The target was citrate lyase holo-[acyl-carrier protein] synthase from Clostridiaceae.

Target sequence: MKKNPLAEGSSPSLEEVLHTRENRVRFQEALAAEYAPDSVISFKLNIPGPVKSNETIGKIFSLGKSDITDAIAAEGWEILYEKIMDLKTGPELFLVTRGTLAEVKSAMIRLEEEMPLGRLFDLDVFAAEGTVVRTLSREALGYPERRCLICEKPAKVCGRNRTHEIREMHEKIMEILEKENRLK

Starting minibinder sequence: MSIREKYAKLLIELMENDQFEDKEKLKEFIKENGLEEEYEEYLKKYGDKGMSEAEAYYKFMKWYLSQ

Co-folded model of the target and the binder:
């Protein structure tokens, strides 16, 4: 059996995971408020398992960042803010851009659907209208829910129920990585 | 600049500098904006003894700005 590059390294503690989630929400809301009505993009990776940061994960993240910035450039939207966070819970990117909430969300969904690594991307988009921070669902824009890597059930149902072993999910991800020429 | 705008800028600064647990910057913000009495009343009504001081400031500010 070949070495699993997704499993190399240490894992964040539960406390670190919980603090990161809380701080992410605070930061997202602060960015949305500061740059209202412009769109905030929050990017992280959707890779199951205890290891959230390592060399392979960093390469995937860098390619995702490139895909995102290329999509923004193709639309002609100005980037007003950019921050990469190198967290124990995994790398995260925060961007603010001039596109509207609906436009930017649609572009990010297209990345998730069309790019070779897109199934590994977790792209959230927010914008403030006055004091209210808004999001849009895939369904509101006419897209289906994300599907599980392994089966056709909604991805969040399989994740919540722990339907598939991490090893099985990593094998599928390795198949996805094998198809990505920029990793070779 | 409104308290809401000032707070958003503080949060961005804290996150950029990995200072989100810095209770002293949050305490200073509350003092500088004249919110100490509101904070103490908030703690009397909603305080939780298991909550860190920084967490209490964050929850207070979220409550205060949601009016």
């Amino acid at each position: 059996m070949k070495k699993n590059p997704l499993a190399e390294g240490s894992s964040p503690s539960l406390e670190e995971v919980l603090h990161t989630r809380e701080n992410r929400v605070r930061f997202q809301e602060a960015l949305a408020a500061e740059y209202a009505p412009d769109s905030v993009i929050s990017f992280k990776l959707n890779i199951p398992g205890p290891v959230k940061s390592n060399e392979t994960i960093g390469k995937i993240f860098s390619l995702g960042k490139s895909d995102i910035t290329d999509a923004i450039a193709a639309e002609g939207w100005e980037i007003l803010y950019e921050k990469i966070m190198d967290l124990k819970t995994g790398p995260e990117l925060f961007l603010v851009t001039r596109g509207t909430l609906a436009e930017v969300k649609s572009a990010m969904i297209r990345l998730e659907e069309e790019m070779p690594l897109g199934r590994l991307f977790d792209l959230d988009v927010f914008a403030a209208e006055g004091t209210v921070v808004r999001t849009l669902s895939r369904e509101a824009l006419g897209y289906p829910e994300r599907r599980c890597l392994i089966c056709e059930k909604p991805a969040k149902v399989c994740g919540r129920n722990r339907t598939h072993e991490i090893r099985e999910m990593h094998e599928k991800i390795m198949e996805i990585l094998e198809k990505e020429n920029r990793l070779k | 600049m409104s308290i809401r705008e000032k707070y958003a800028k503080l949060l961005i600064e804290l996150m950029e500098n990995d200072q989100f647990e810095d209770k002293e910057k949050l305490k200073e913000f509350i003092k500088e904006n004249g919110l100490e009495e509101e904070y103490e009343e908030y703690l009397k009504k909603y305080g939780d003894k298991g909550m860190s001081e920084a967490e209490a400031y964050y929850k207070f500010m979220k409550w205060y700005l949601s009016q």

All structures and binding effects here were computed, not measured, and may be mistaken.

## Step 1: M15L and I30V

The predicted effect of M15L with I30V was stronger binding. In the binder's first helix, Met15 had rested against the target's Asn23, Phe27 and Met85. Leucine, also hydrophobic but shorter and branched, kept the first two and exchanged Met85 for Arg26. Binder position 30, in helix 2, made no lasting contact either way. Neither substitution could be credited alone, and both were carried forward.

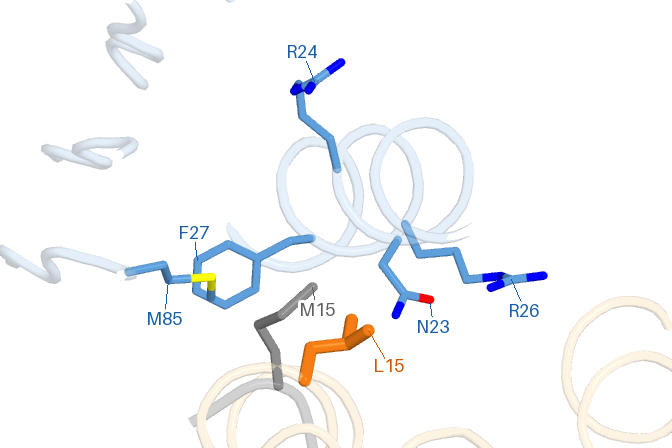
M15L beside target Asn23, Arg26, Phe27 and Met85, with the old side chain gray, the new one orange and target residues blue. In every panel, a dashed line is a polar contact in that particular model; the discussion ignores those that don't recur across predictions.

## Step 2: E16G

The change was E16G, and the predicted hold on the target tightened. Glu16, in binder helix 1, had touched target Phe27 and hydrogen-bonded to Tyr81. Glycine instead formed a backbone hydrogen bond to Lys83 on a target strand. Removing the side chain may have let the backbone approach more closely. The substitution was kept.

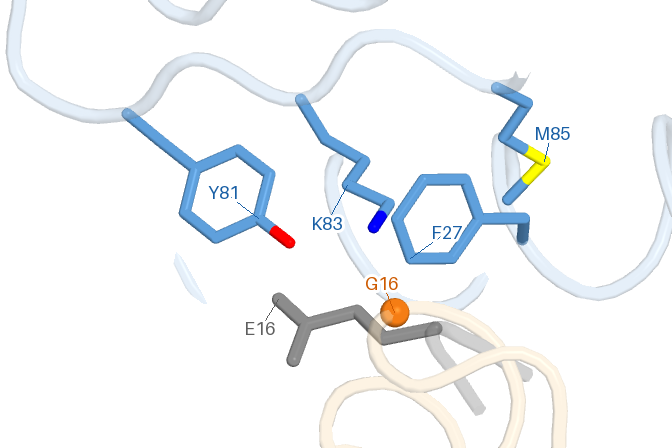
E16G with target Phe27, Tyr81, Lys83 and Met85.

## Step 3: E28K

E28K was predicted to bind far more loosely than the best design so far. Neither glutamate nor lysine at this helix 2 position steadily touched the target, so the contacts did not explain the loss. Glu28 stayed.

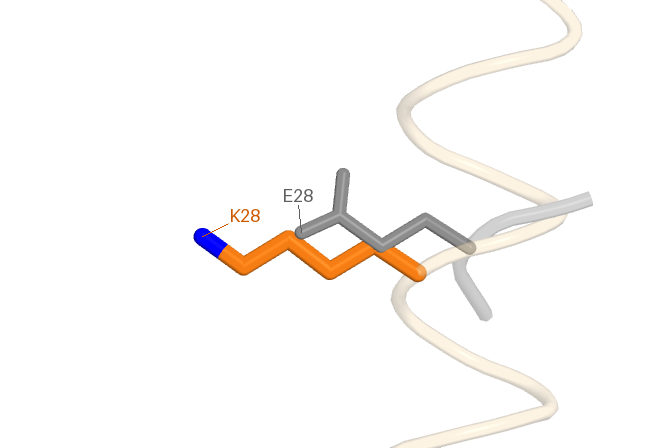
E28K, with no target residue near enough to draw.

## Step 4: E5K, L11V and K59R

The computed effect of E5K, L11V and K59R was much stronger binding. In helix 1, Glu5 had only grazed target Glu34, whereas Lys5 lay against it and hydrogen-bonded to its backbone. The smaller Val11 kept leucine's contact with target Ala30 and added Arg26. In helix 4, Arg59 formed a salt bridge to target Glu22 where lysine had lacked a steady partner, although it also approached the target's positive Arg26.

A better match to the target's acidic residues plausibly helped, but the individual contributions were not separated. All three substitutions were carried forward.

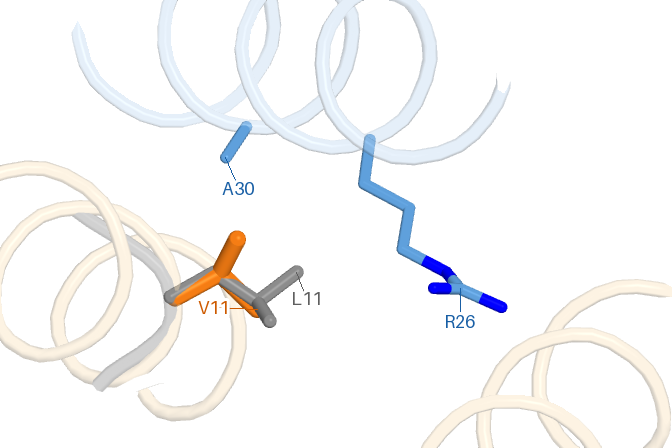
L11V with target Arg26 and Ala30.

## Step 5: I3V and K49L

With I3V and K49L, the modelled hold was about as tight as before. Binder positions 3, in helix 1, and 49, in a loop, had no consistent target partner before or after. Neither substitution was kept.

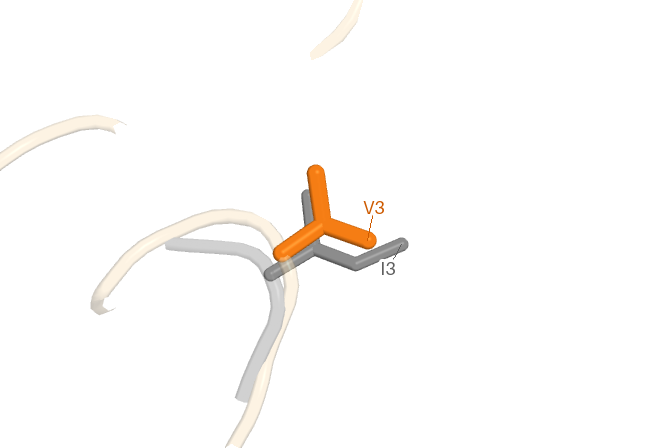
I3V, with no target residue within drawing distance.

## Step 6: A8E

A8E was predicted to bind far more loosely than the best design so far. Ala8, in helix 1, had sat against target Ala30; with glutamate, the binder docked differently and position 8 met target Leu14. A close fit between two alanines probably left little room for a long, charged side chain. Alanine was retained.

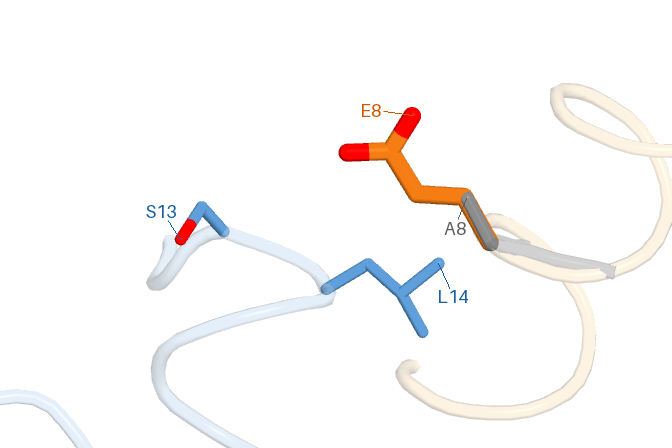
A8E near target Ser13 and Leu14, with the old binder superimposed on the new pose.

## Step 7: I12K and F20K

The expected effect of I12K and F20K was much weaker binding. Ile12, in helix 1, had nestled among target Ala30, Leu31, Glu34 and Tyr81, while the binder's loop residue Phe20 had met target His19 and Asn23. With two lysines, the binder could not be placed reliably. Burying charge in place of hydrophobic groups was a plausible cost at either site, and the pair was discarded.

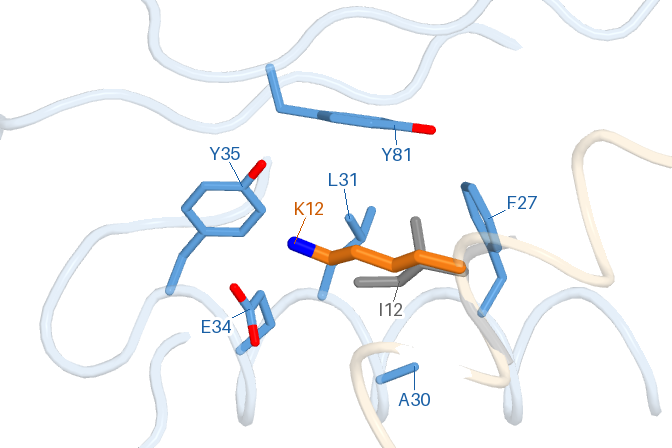
I12K overlaid on the earlier design's pose, among target Ala30, Leu31, Glu34 and Tyr81.

## Step 8: R4Y, V11D and L15R

The changes were R4Y, V11D and L15R, and the computed hold became far looser. In helix 1, Arg4 had touched target Thr131, Val11 target Arg26 and Ala30, and Leu15 target Asn23 and Phe27. The variant gave no dependable arrangement. Charging two nonpolar contact positions may have disrupted packing, though R4Y could also have contributed. None was kept.

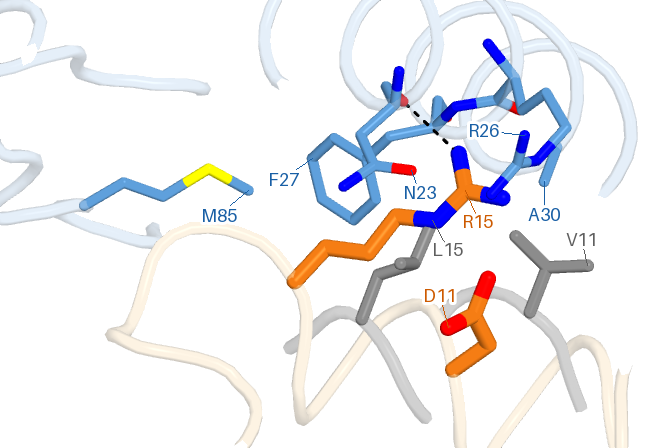
L15R and V11D with target Asn23, Arg26, Phe27 and Ala30.

## Step 9: K9P

K9P was expected to bind much more loosely than the best design so far. Binder Lys9 had lain against target Glu34 and formed a salt bridge with it; with proline, the docking became uncertain. Proline lacks both the charge and the backbone amide hydrogen, so it may have cost the bridge and distorted helix 1. Lysine stayed.

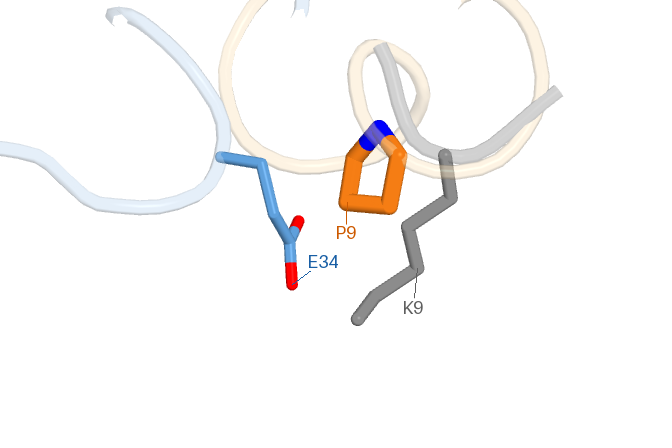
K9P overlaid on the earlier design's pose, beside target Glu34.

## Step 10: E21N, E55D and Y58F

Together, E21N, E55D and Y58F were predicted to make binding neither stronger nor weaker. In helix 4, Asp55 preserved glutamate's salt bridge to target Arg26 and its proximity to the like-charged Glu22. Binder Phe58 leaned on that arginine as tyrosine had, suggesting that the hydroxyl was dispensable. Loop position 21, previously without a steady partner, just brushed target His19. New salt bridges elsewhere brought no evident net benefit, and the set was not adopted.

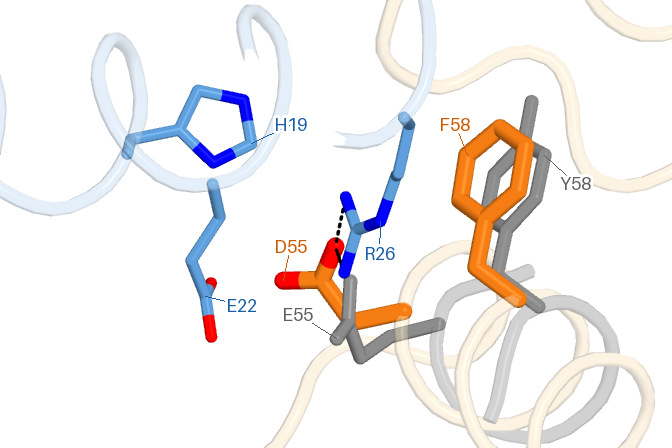
E55D and Y58F with target His19, Glu22 and Arg26.

## Step 11: V11T and G16Y

With V11T and G16Y, the predicted hold loosened greatly, and no trustworthy complex emerged. Threonine put a hydroxyl where binder Val11 had met target Arg26 and Ala30. Tyrosine added a bulky ring where the backbone of Gly16 had bonded to target Lys83. Either polarity or crowding along helix 1 could have been responsible, and both substitutions were dropped.

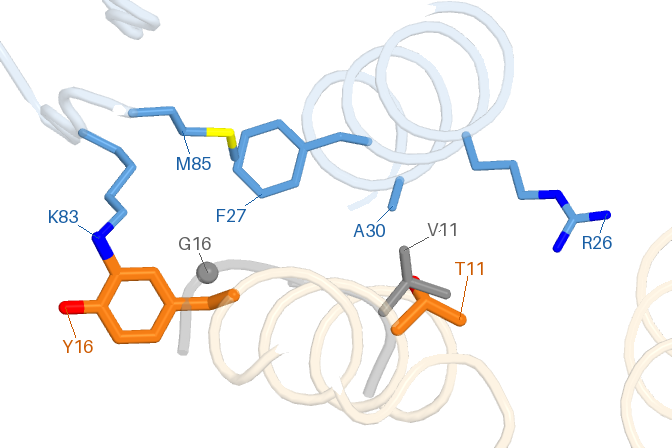
G16Y and V11T with target Arg26, Phe27, Ala30 and Lys83.

## Step 12: G16K

G16K was modelled as a far looser binder than the best design so far. Glycine's backbone had reached target Lys83, but the lysine variant had no reliable placement. Charge repulsion was possible, yet glutamate had also fared worse than glycine, as had the variant containing tyrosine. Limited space was therefore the more consistent inference. Gly16 remained.

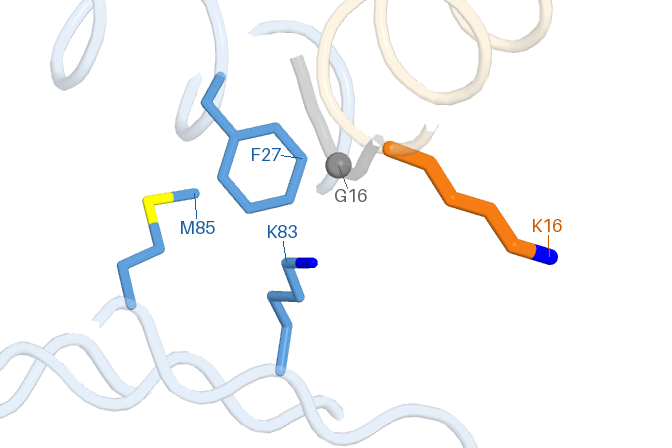
G16K with target Phe27, Lys83 and Met85.

## Step 13: E55D and Y58I

The predicted effect of E55D with Y58I was much weaker binding. In helix 4, Ile58 still touched target Arg26, but position 55 lost its salt bridge to that arginine, and Arg59 lost its bridge to target Glu22. Because Asp55 had been tolerated alongside Phe58 in step 10, loss of the aromatic ring was the likelier cause, although it was not tested alone. The pair was rejected.

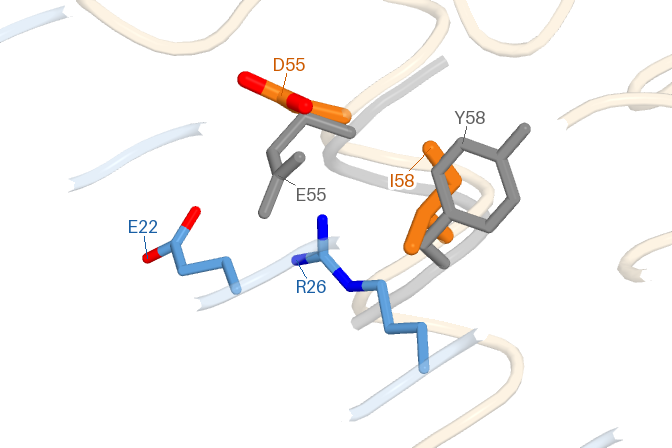
E55D and Y58I with target Glu22 and Arg26.

## Step 14: R4T and F20M

The changes were R4T and F20M, and the modelled hold was far looser. Binder position 4, in helix 1, lost target Thr131, and loop position 20 lost target His19 and Asn23. The binder shifted, and its Arg59 no longer bridged to target Glu22. The long arginine, the flat phenyl ring or both may have steadied its orientation. Both original residues stayed.

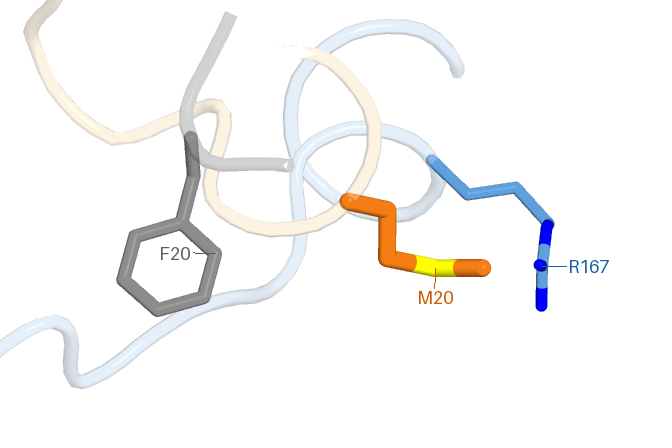
F20M near target Arg167, with the old binder superimposed on the new pose.

## Step 15: I12L and Y58F

I12L with Y58F was predicted to bind more loosely than the best design so far. In helix 1, Leu12 retained target Ala30, Leu31 and Glu34 but traded Tyr81 for Phe27, while binder Lys5 stopped packing against target Glu34. Binder Phe58 still met target Arg26. Since Y58F had been tolerated in step 10, the altered branching at position 12 seemed the likelier cause. Neither substitution was adopted.

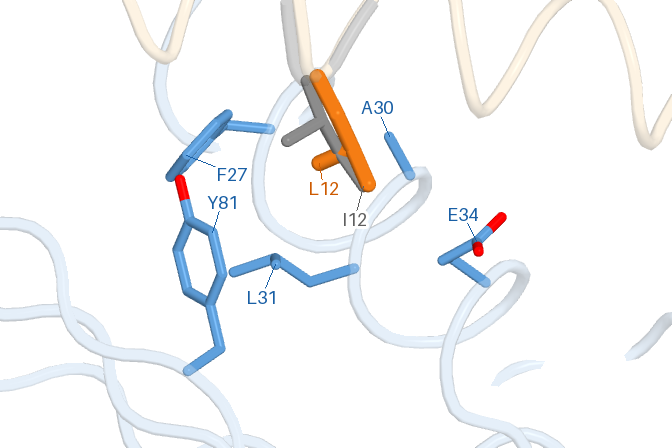
I12L among target Phe27, Ala30, Leu31, Glu34 and Tyr81.

## What the predictions favored

The best design overall came from step 4. It carried E5K, L11V, M15L, E16G, I30V and K59R, and was predicted to bind much more strongly than the starting design.

Final sequence: MSIRKKYAKLVIELLGNDQFEDKEKLKEFVKENGLEEEYEEYLKKYGDKGMSEAEAYYRFMKWYLSQ

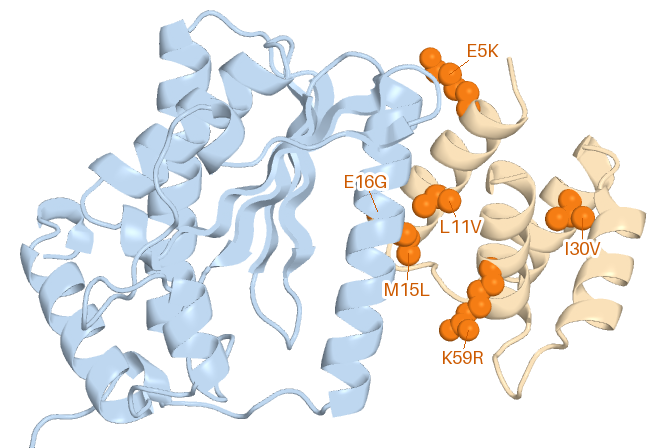
The final complex, with the target pale blue, the binder pale orange and side chains that differ from the start as orange spheres.

The predictions favored a binder whose first helix laid a closely fitted nonpolar face against the target's helical stretch from Asn23 to Glu34: a small Ala8, with aliphatic Val11, Ile12 and Leu15. Lysines at binder positions 5 and 9 engaged target Glu34, and glycine at 16 apparently let the backbone reach target Lys83. On the flanks, binder Arg4 met target Thr131, and the aromatic Phe20 met target His19 and Asn23. In helix 4, an acid at 55 and an aromatic ring at 58 suited target Arg26, while Arg59 and Lys62 paired with target Glu22 and Glu29, respectively.

The predictions disfavored variants with charge on the nonpolar face, proline at 9, a sizeable side chain at 16, or no ring at 20 or 58, although several of these lessons rested on combined substitutions. They also disfavored lysine at binder position 28, showing that a residue without steady target contact was not necessarily free to change.